Side-chain choices in a minibinder against an ArsR-family regulator

The target is an ArsR-family transcriptional regulator from Nitratidesulfovibrio, or possibly one domain of it. The site is a mostly helical, largely hydrophobic surface with arginines along one side, and the binder is a 66-residue miniprotein that lays two helices against it.

Target sequence: METKHAVTLFEALSSGTRLELFRLLIRHAPEGLVAGDIARLLGISASNLSFHLKALVHAGLITVEKEGKFLRYRAEIPLMLDLIAYLTSECCSGNPEQCQNFRKASKVVPQVLPENA

Starting binder: SSSSSGEMEALERAYPAVRAFLEELEEELRREGGSSSSEELRIMEEAASALLDIMEDILAVYRARS

Modelled complex:
Amino acid sequence: METKHAVTLFEALSSGTRLELFRLLIRHAPEGLVAGDIARLLGISASNLSFHLKALVHAGLITVEKEGKFLRYRAEIPLMLDLIAYLTSECCSGNPEQCQNFRKASKVVPQVLPENA
Amino acid sequence: SSSSSGEMEALERAYPAVRAFLEELEEELRREGGSSSSEELRIMEEAASALLDIMEDILAVYRARS
């Protein structure tokens, strides 16, 4: 995963509504939910939901499938796992400067965190 | 996929590390007293908190299906 892609994913999730929407779809994986059920469960209007769904689809965090007259949305859990792997790698093994900042802030015993040998 | 148990184990191993980072970020924010110089630190703490929540949700789904 490229750093620019990871930033795009975080920007897509930086809305409280979009974060809750994405987490809702995770909890309903793998089946996902149709738009009407999402709007009901989140307590938001269909037009407001449509705006947020488009942003998440554009980022690739959710997919949409047409089921007759309805649209079904699913969380892209593999992409989220890639983001998690990217962040844990960059924090501790991929970029020592960023891990160094966290270690300085913590003042915790550093031998429990792996150093790049 | 057929490797979902491996992904669950990887998430379970990563969770304490991410939680420890979140706790360190929260402590650093507390020491900063909420100063504006900590804006980047606050953004990182919010991102780490959201990441933890998402990891918990994914783990719960995988555990319910295994």

All structures and outcomes here are computed rather than measured, and real binding may differ. Each design is compared with the parent, the best design so far. Substituted residues always belong to the binder, and the residues they touch belong to the target.

Problem. A design has glutamate in place of Leu25, valine in place of Ile54, lysine in place of Asp57 and arginine in place of Ile58. Leu25 has no steady contact, both isoleucines sit against hydrophobic target residues including Met80, and Asp57 forms a salt bridge with Arg23. How does it fare?

Solution. It ranks worse, with no reliable pose, and the parent stays. Lysine facing arginines and a charge in a hydrophobic patch are both plausible causes.

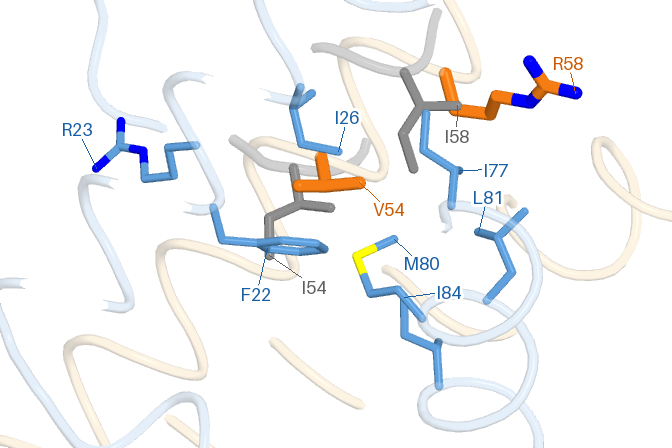
Valine in place of Ile54 and arginine in place of Ile58 near target Phe22, Ile26 and Met80, with old side chains gray, new ones orange and target residues blue. Each close-up shows one of several predicted models, with close polar atoms joined by dashes; only those that persist from model to model count as bonds in the text.

Problem. What follows from proline in place of Glu7, valine in place of Ala50, glutamate in place of Asp53 and isoleucine in place of Val61? The old residues touch Leu81, Leu19, Arg23 and the Ile26–Arg27 pair, respectively.

Solution. Predicted binding is reduced, and the placement becomes uncertain. Proline may disturb the first helix, or the larger side chains may crowd the interface.

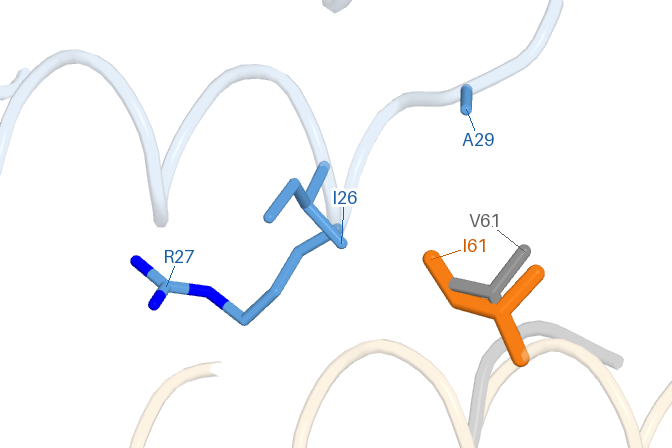
Isoleucine in place of Val61, overlaid on the parent's pose near target Ile26 and Arg27.

Problem. Leu25, in the first helix, makes no lasting contact. What does tyrosine in its place do?

Solution. Predicted binding is essentially unchanged, so the parent stays. The pose shifts, but tyrosine finds no steady partner either.

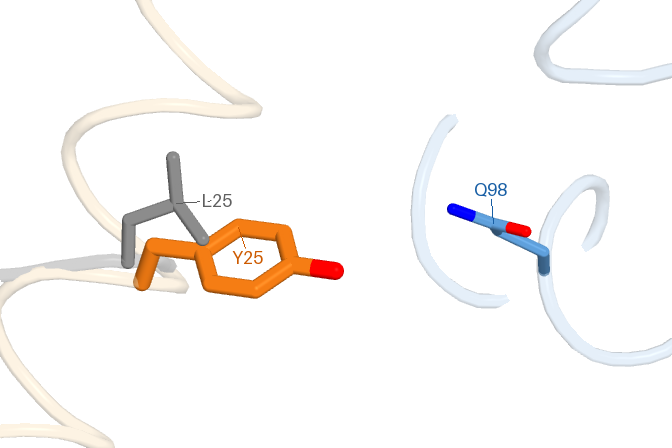
Tyrosine in place of Leu25 near target Gln98, with the parent overlaid on the new pose.

Problem. Glu24 only grazes Phe102, Ser106 and Val108. What about methionine in its place?

Solution. The design ranks about the same and is not kept. Methionine has no consistent contact, suggesting that this position is peripheral.

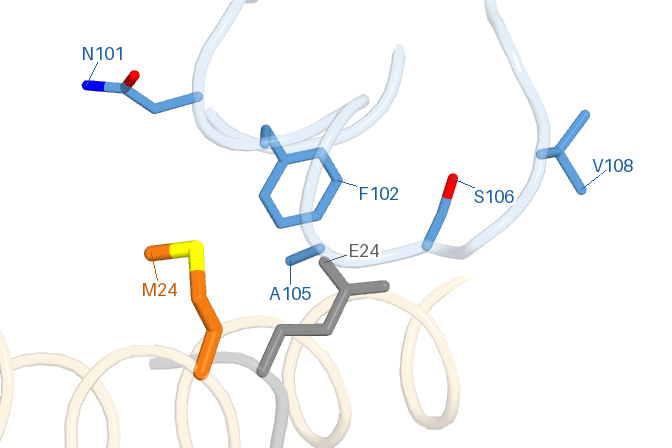
Methionine in place of Glu24 near target Phe102, Ser106 and Val108.

Problem. Ala48, in the second helix, has no regular partner. How does leucine in its place fare?

Solution. Predicted affinity increases, and this becomes the parent. Leu48 packs against Phe102, the pose shifts, and binder Phe21 and Met44 gain contacts with target Cys99 and Arg103. The longer hydrophobic side chain probably reaches a ring that alanine cannot.

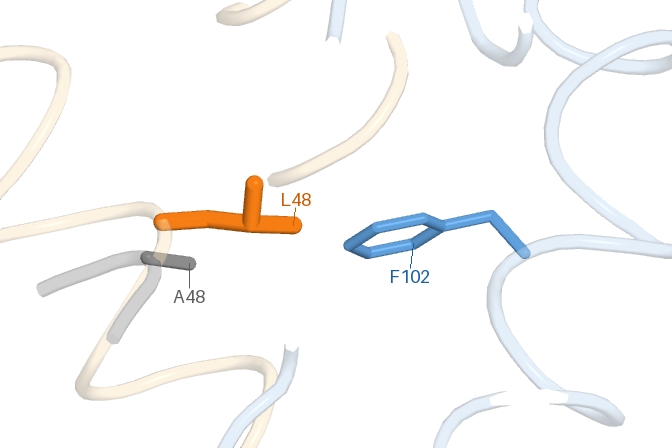
Leucine in place of Ala48 beside target Phe102.

Problem. Ile58 rests against Ile26, Ile77, Met80 and Leu81. What is the effect of leucine in its place?

Solution. The substitution is expected to hurt, and no dependable pose emerges. Leucine is equally hydrophobic but branches differently, which may matter in this parent.

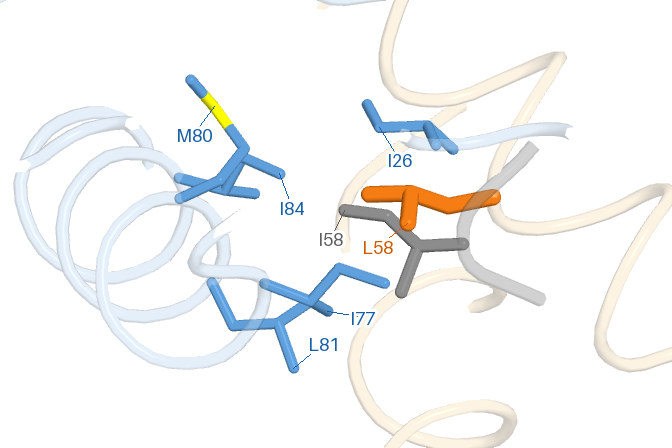
Leucine in place of Ile58 among target Ile26, Ile77, Met80 and Leu81.

Problem. Leu41, in the second helix, does not steadily touch the target. What happens with arginine in its place?

Solution. Predicted affinity decreases sharply, and the pose is unresolved. The parent's contacts do not explain this, though repulsion from target Arg103 is conceivable.

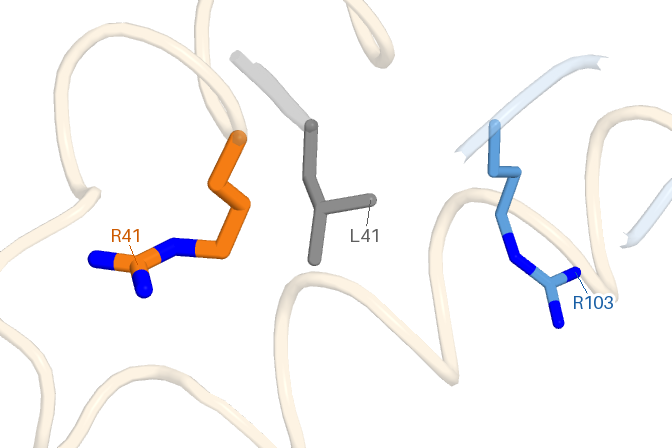
Arginine in place of Leu41, overlaid on the parent's pose near target Arg103.

Problem. A design has arginine in place of loop residue Glu32, prolines in place of Glu39 and Glu40, and phenylalanine in place of Met44. Only Met44 has steady contacts, with Phe102 and Arg103. How does it rank?

Solution. It ranks far worse, without a trustworthy pose. Proline lacks a backbone hydrogen-bond donor, so two in a row may distort the second helix, but no substitution is isolated.

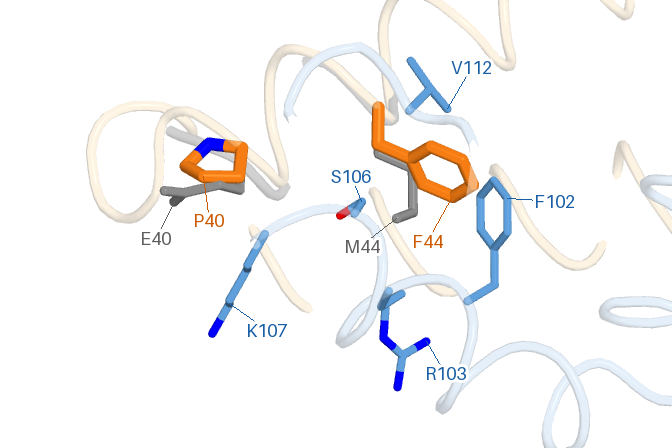
Phenylalanine in place of Met44 and proline in place of Glu40, overlaid on the parent's pose near target Phe102, Arg103 and Lys107.

Problem. What comes of valine in place of Ala17, proline in place of Phe21, asparagine in place of Glu40 and isoleucine in place of Ala50? Ala17 brushes Cys92, Phe21 touches Cys99 and Phe102, Glu40 has no steady partner, and Ala50 meets Leu19.

Solution. Predicted binding is greatly reduced, with no convincing placement. Proline at 21 is one suspect, since it removes an aromatic ring and interrupts a helix.

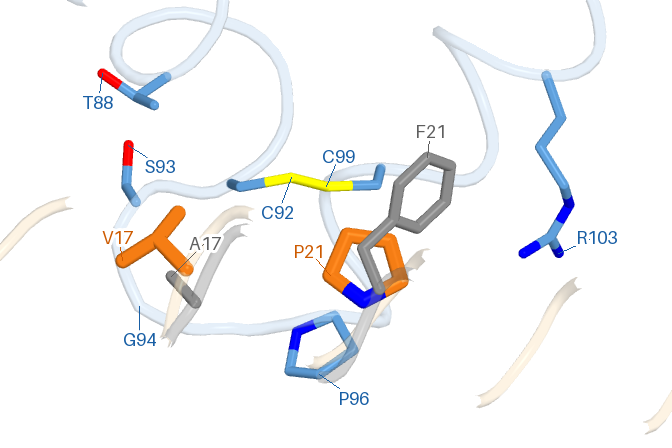
Valine in place of Ala17 and proline in place of Phe21, overlaid on the parent's pose near target Cys92 and Cys99.

Problem. In this parent, Ala47 has no steady contact. What does asparagine in its place do?

Solution. It is expected to help and is carried forward. Asn47 packs against Phe10 and Phe102 and hydrogen-bonds to Ser106. Binder Met8 gains target Leu81, while binder Ile54 loses target Arg23. The amide's added reach and polarity may suit this mixed surface.

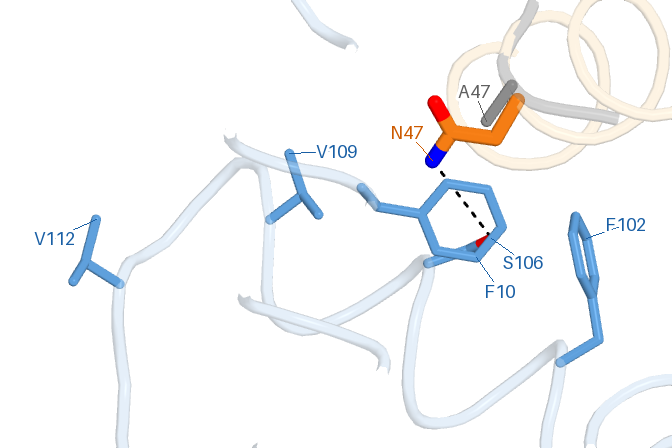
Asparagine in place of Ala47 near target Phe10, Phe102 and Ser106.

Problem. A design has tyrosine in place of Phe21, lysine in place of Leu48, phenylalanine in place of Asp53 and valine in place of Ile54. Phe21 and Leu48 both touch Phe102, Asp53 pairs with Arg23, and Ile54 meets Leu19, Phe22 and Met80. What is the outcome?

Solution. Predicted affinity decreases, so the parent stays. Tyr21 lies against Cys91 and Cys99, Lys48 has no steady contact, Phe53 touches Arg23 without a salt bridge, and Val54 loses Leu19. Thinner hydrophobic packing may be responsible, although binder Leu22 gains target Phe102.

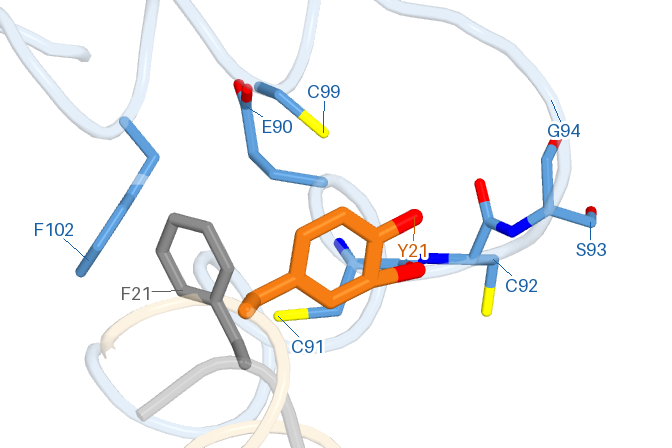
Tyrosine in place of Phe21 near target Cys91, Cys99 and Phe102.

Problem. Met44 lies against Phe102 and Arg103. How does asparagine in its place fare?

Solution. The design ranks far worse and has no reliable pose. This parent may depend on packing that the shorter, polar side chain cannot supply.

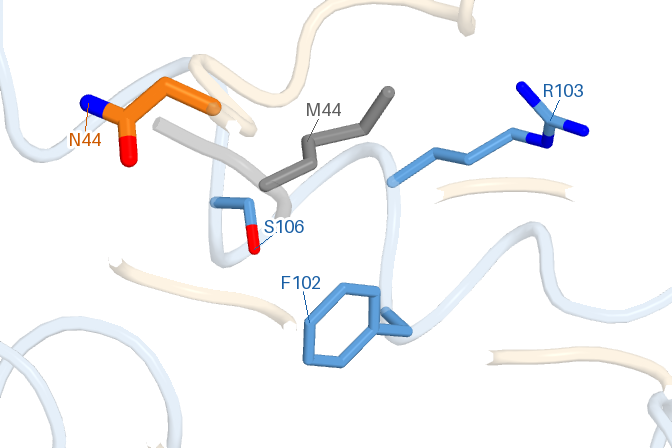
Asparagine in place of Met44, overlaid on the parent's pose near target Phe102 and Arg103.

Problem. Glu40 lightly touches Lys107. What about arginine in its place?

Solution. This is expected to hurt considerably, and the placement is uncertain. Reversing the charge beside a target lysine could turn attraction into repulsion.

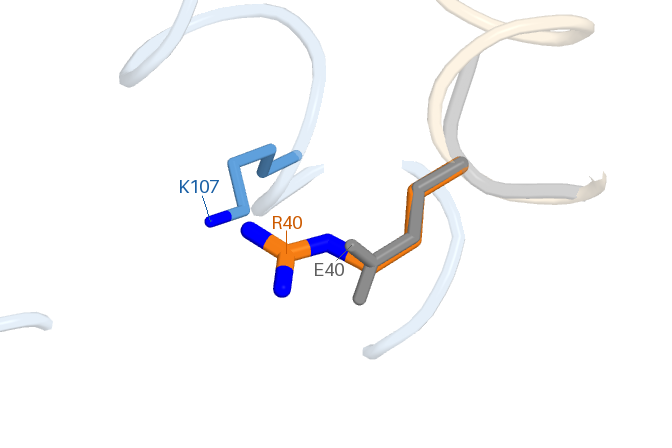
Arginine in place of Glu40, overlaid on the parent's pose near target Lys107.

Problem. A design has tryptophan in place of Ala14, proline in place of Gly33, and leucines in place of Asp53 and Ile58. Ala14 touches Thr88, Gly33 is in a loop without steady contacts, Asp53 pairs with Arg23, and Ile58 meets Ile26, Ile77, Met80 and Leu81. How does it compare?

Solution. Predicted binding is improved, and all four substitutions enter the parent. Trp14 covers Ile84, Ala85, Thr88 and Cys92 and hydrogen-bonds to Thr88. Pro33 has no steady partner, Leu53 packs against Arg23, and Leu58 retains Ile26 and Ile77. The broad indole ring may supply the gain, but it is not tested alone. Leu58, unfavorable by itself earlier, is at least tolerated here.

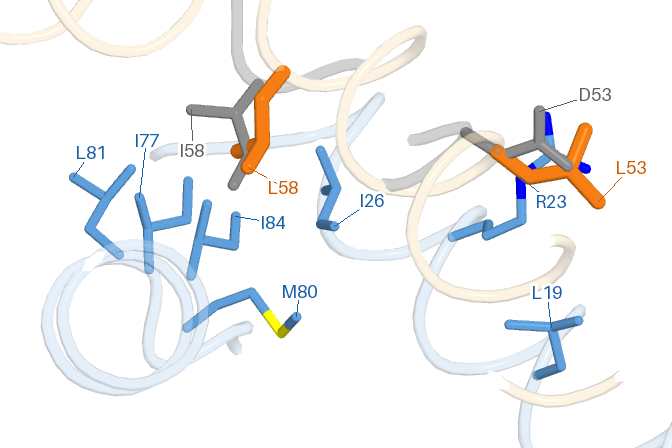
Leucines in place of Ile58 and Asp53 near target Arg23, Ile26 and Ile77.

Problem. Asn47 now touches Phe10, and Ile54 touches Leu19, Phe22 and Met80. What happens with serine in place of Asn47 and valine in place of Ile54?

Solution. The design ranks worse. Ser47 contacts Phe10 and Phe102, but Val54 loses Leu19, and binder Trp14 loses its hydrogen bond to target Thr88. Valine may be too short, though it never appears alone.

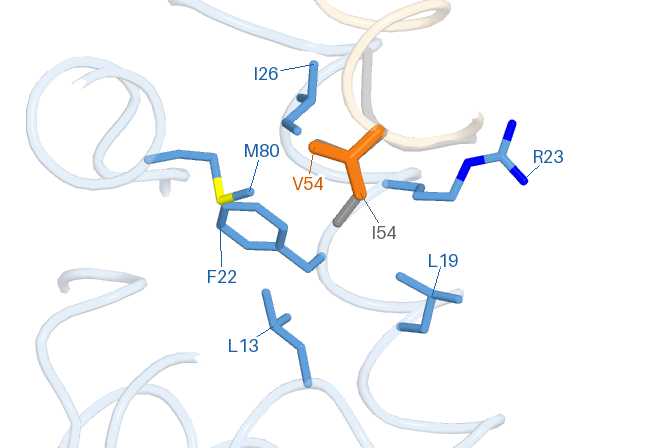
Valine in place of Ile54 near target Leu19, Phe22 and Met80.

Problem. Leu53 packs against Arg23. What does serine in its place do?

Solution. Predicted affinity decreases, so leucine stays. Serine still touches Arg23, but probably covers less of its long aliphatic stem.

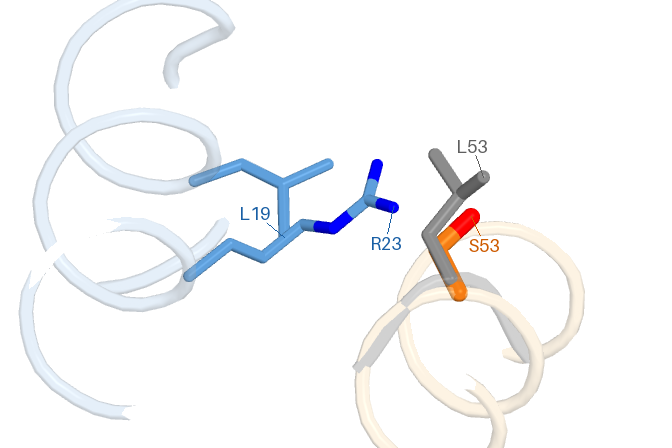
Serine in place of Leu53 near target Leu19 and Arg23.

Problem. Ala17 skims Cys92, and Phe21 touches Cys99, Phe102 and Leu113. What follows from isoleucine in place of Ala17 and tyrosine in place of Phe21?

Solution. The pair is expected to help, giving a new parent. Ile17 packs against Cys91, and Tyr21 against Pro96 and Phe102. Binder Val18 and Ile43 gain target Phe102 and Pro110. Fuller packing is a likely reason, but the credit cannot be divided.

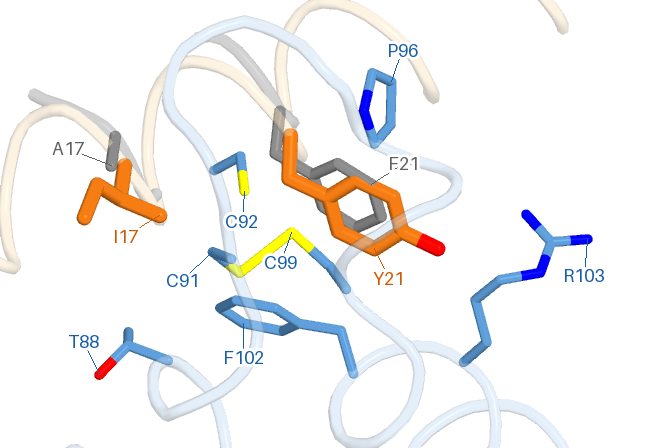
Tyrosine in place of Phe21 and isoleucine in place of Ala17 near target Cys91, Pro96 and Phe102.

Problem. Glu7 touches Leu81, and Met44 now meets Ser106 and Lys107. How does a design fare with methionine in place of Glu7 and asparagine in place of Met44?

Solution. Predicted binding is greatly reduced, and the parent stays. Met7 keeps Leu81, while Asn44 has no steady contact. Binder Trp14 trades target Ala85 for Cys92 and loses its hydrogen bond, and binder Ile17 leaves target Cys91, suggesting that the first helix sits less well.

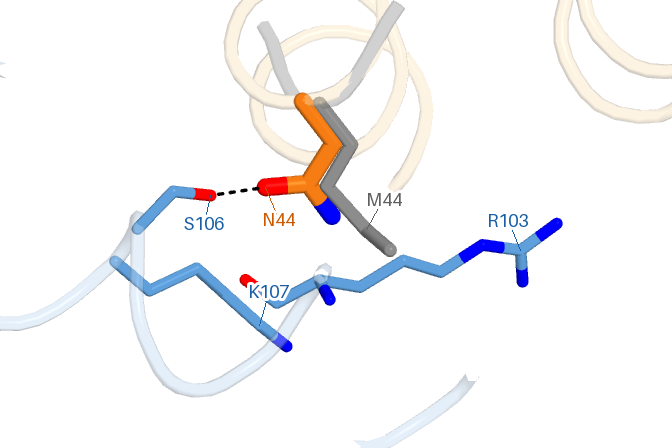
Asparagine in place of Met44 near target Arg103, Ser106 and Lys107.

Problem. What does asparagine in place of Met44, which touches Ser106 and Lys107, do alone in this parent?

Solution. Predicted binding is about unchanged, and methionine stays. Asn44 has no steady partner. Binder Ile17 and Leu51 gain target Thr88 and Ile84, while binder Val18 and Ile43 lose their contacts. This parent seems less reliant on Met44, so the preceding loss points to Met7, alone or combined with Asn44.

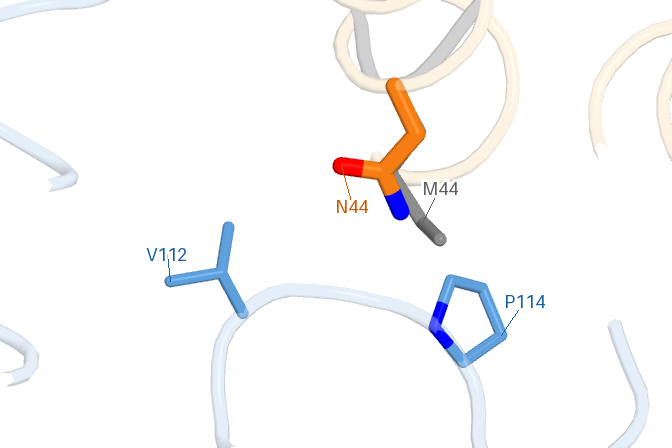
Asparagine in place of Met44 near target Val112 and Pro114, with the parent overlaid on the new pose.

The best design carries Trp14, Ile17, Tyr21, Pro33, Asn47, Leu48, Leu53 and Leu58. It ranks far better than the start, with a confidently predicted interface.

Final binder: SSSSSGEMEALERWYPIVRAYLEELEEELRREPGSSSSEELRIMEENLSALLLIMEDLLAVYRARS

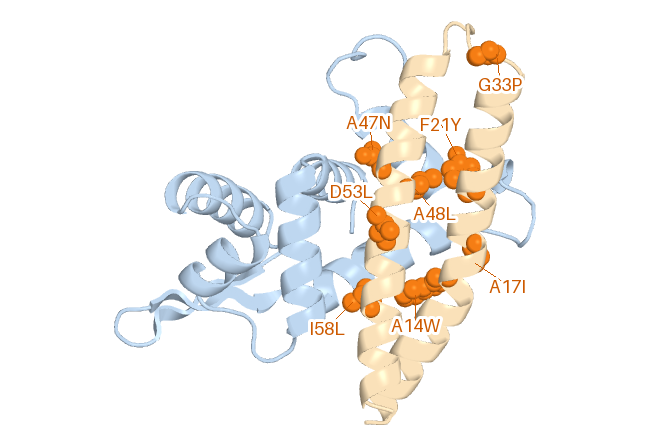
The final complex, with the target pale blue, the binder pale orange and side chains that differ from the start as orange spheres.

The predictions favor hydrophobic coverage from both binder helices. On the second, they favor leucine at 48 against target Phe102, asparagine at 47 against Phe10, and leucine over serine at 53 along Arg23. Binder Ile54, Met55, Leu58 and Val61 cover the target patch of Leu19, Phe22, Ile26, Ile77, Met80 and Ile84, while binder Asp57 forms salt bridges with target Arg23 and Arg27. On the first helix, the favored combination has tryptophan at 14 over target Ile84 and Thr88, isoleucine at 17 against Cys91, and an aromatic ring at 21 against Pro96 and Phe102.

The predictions disfavor arginine at binder positions 40 and 41, and probably methionine at 7. Helical prolines, positive charges at 48, 57 or 58, and valine at 54 appear only in lower-ranking combinations, so the case against each is less certain. The preferences at 44 and 58 appear to depend on the rest of the binder.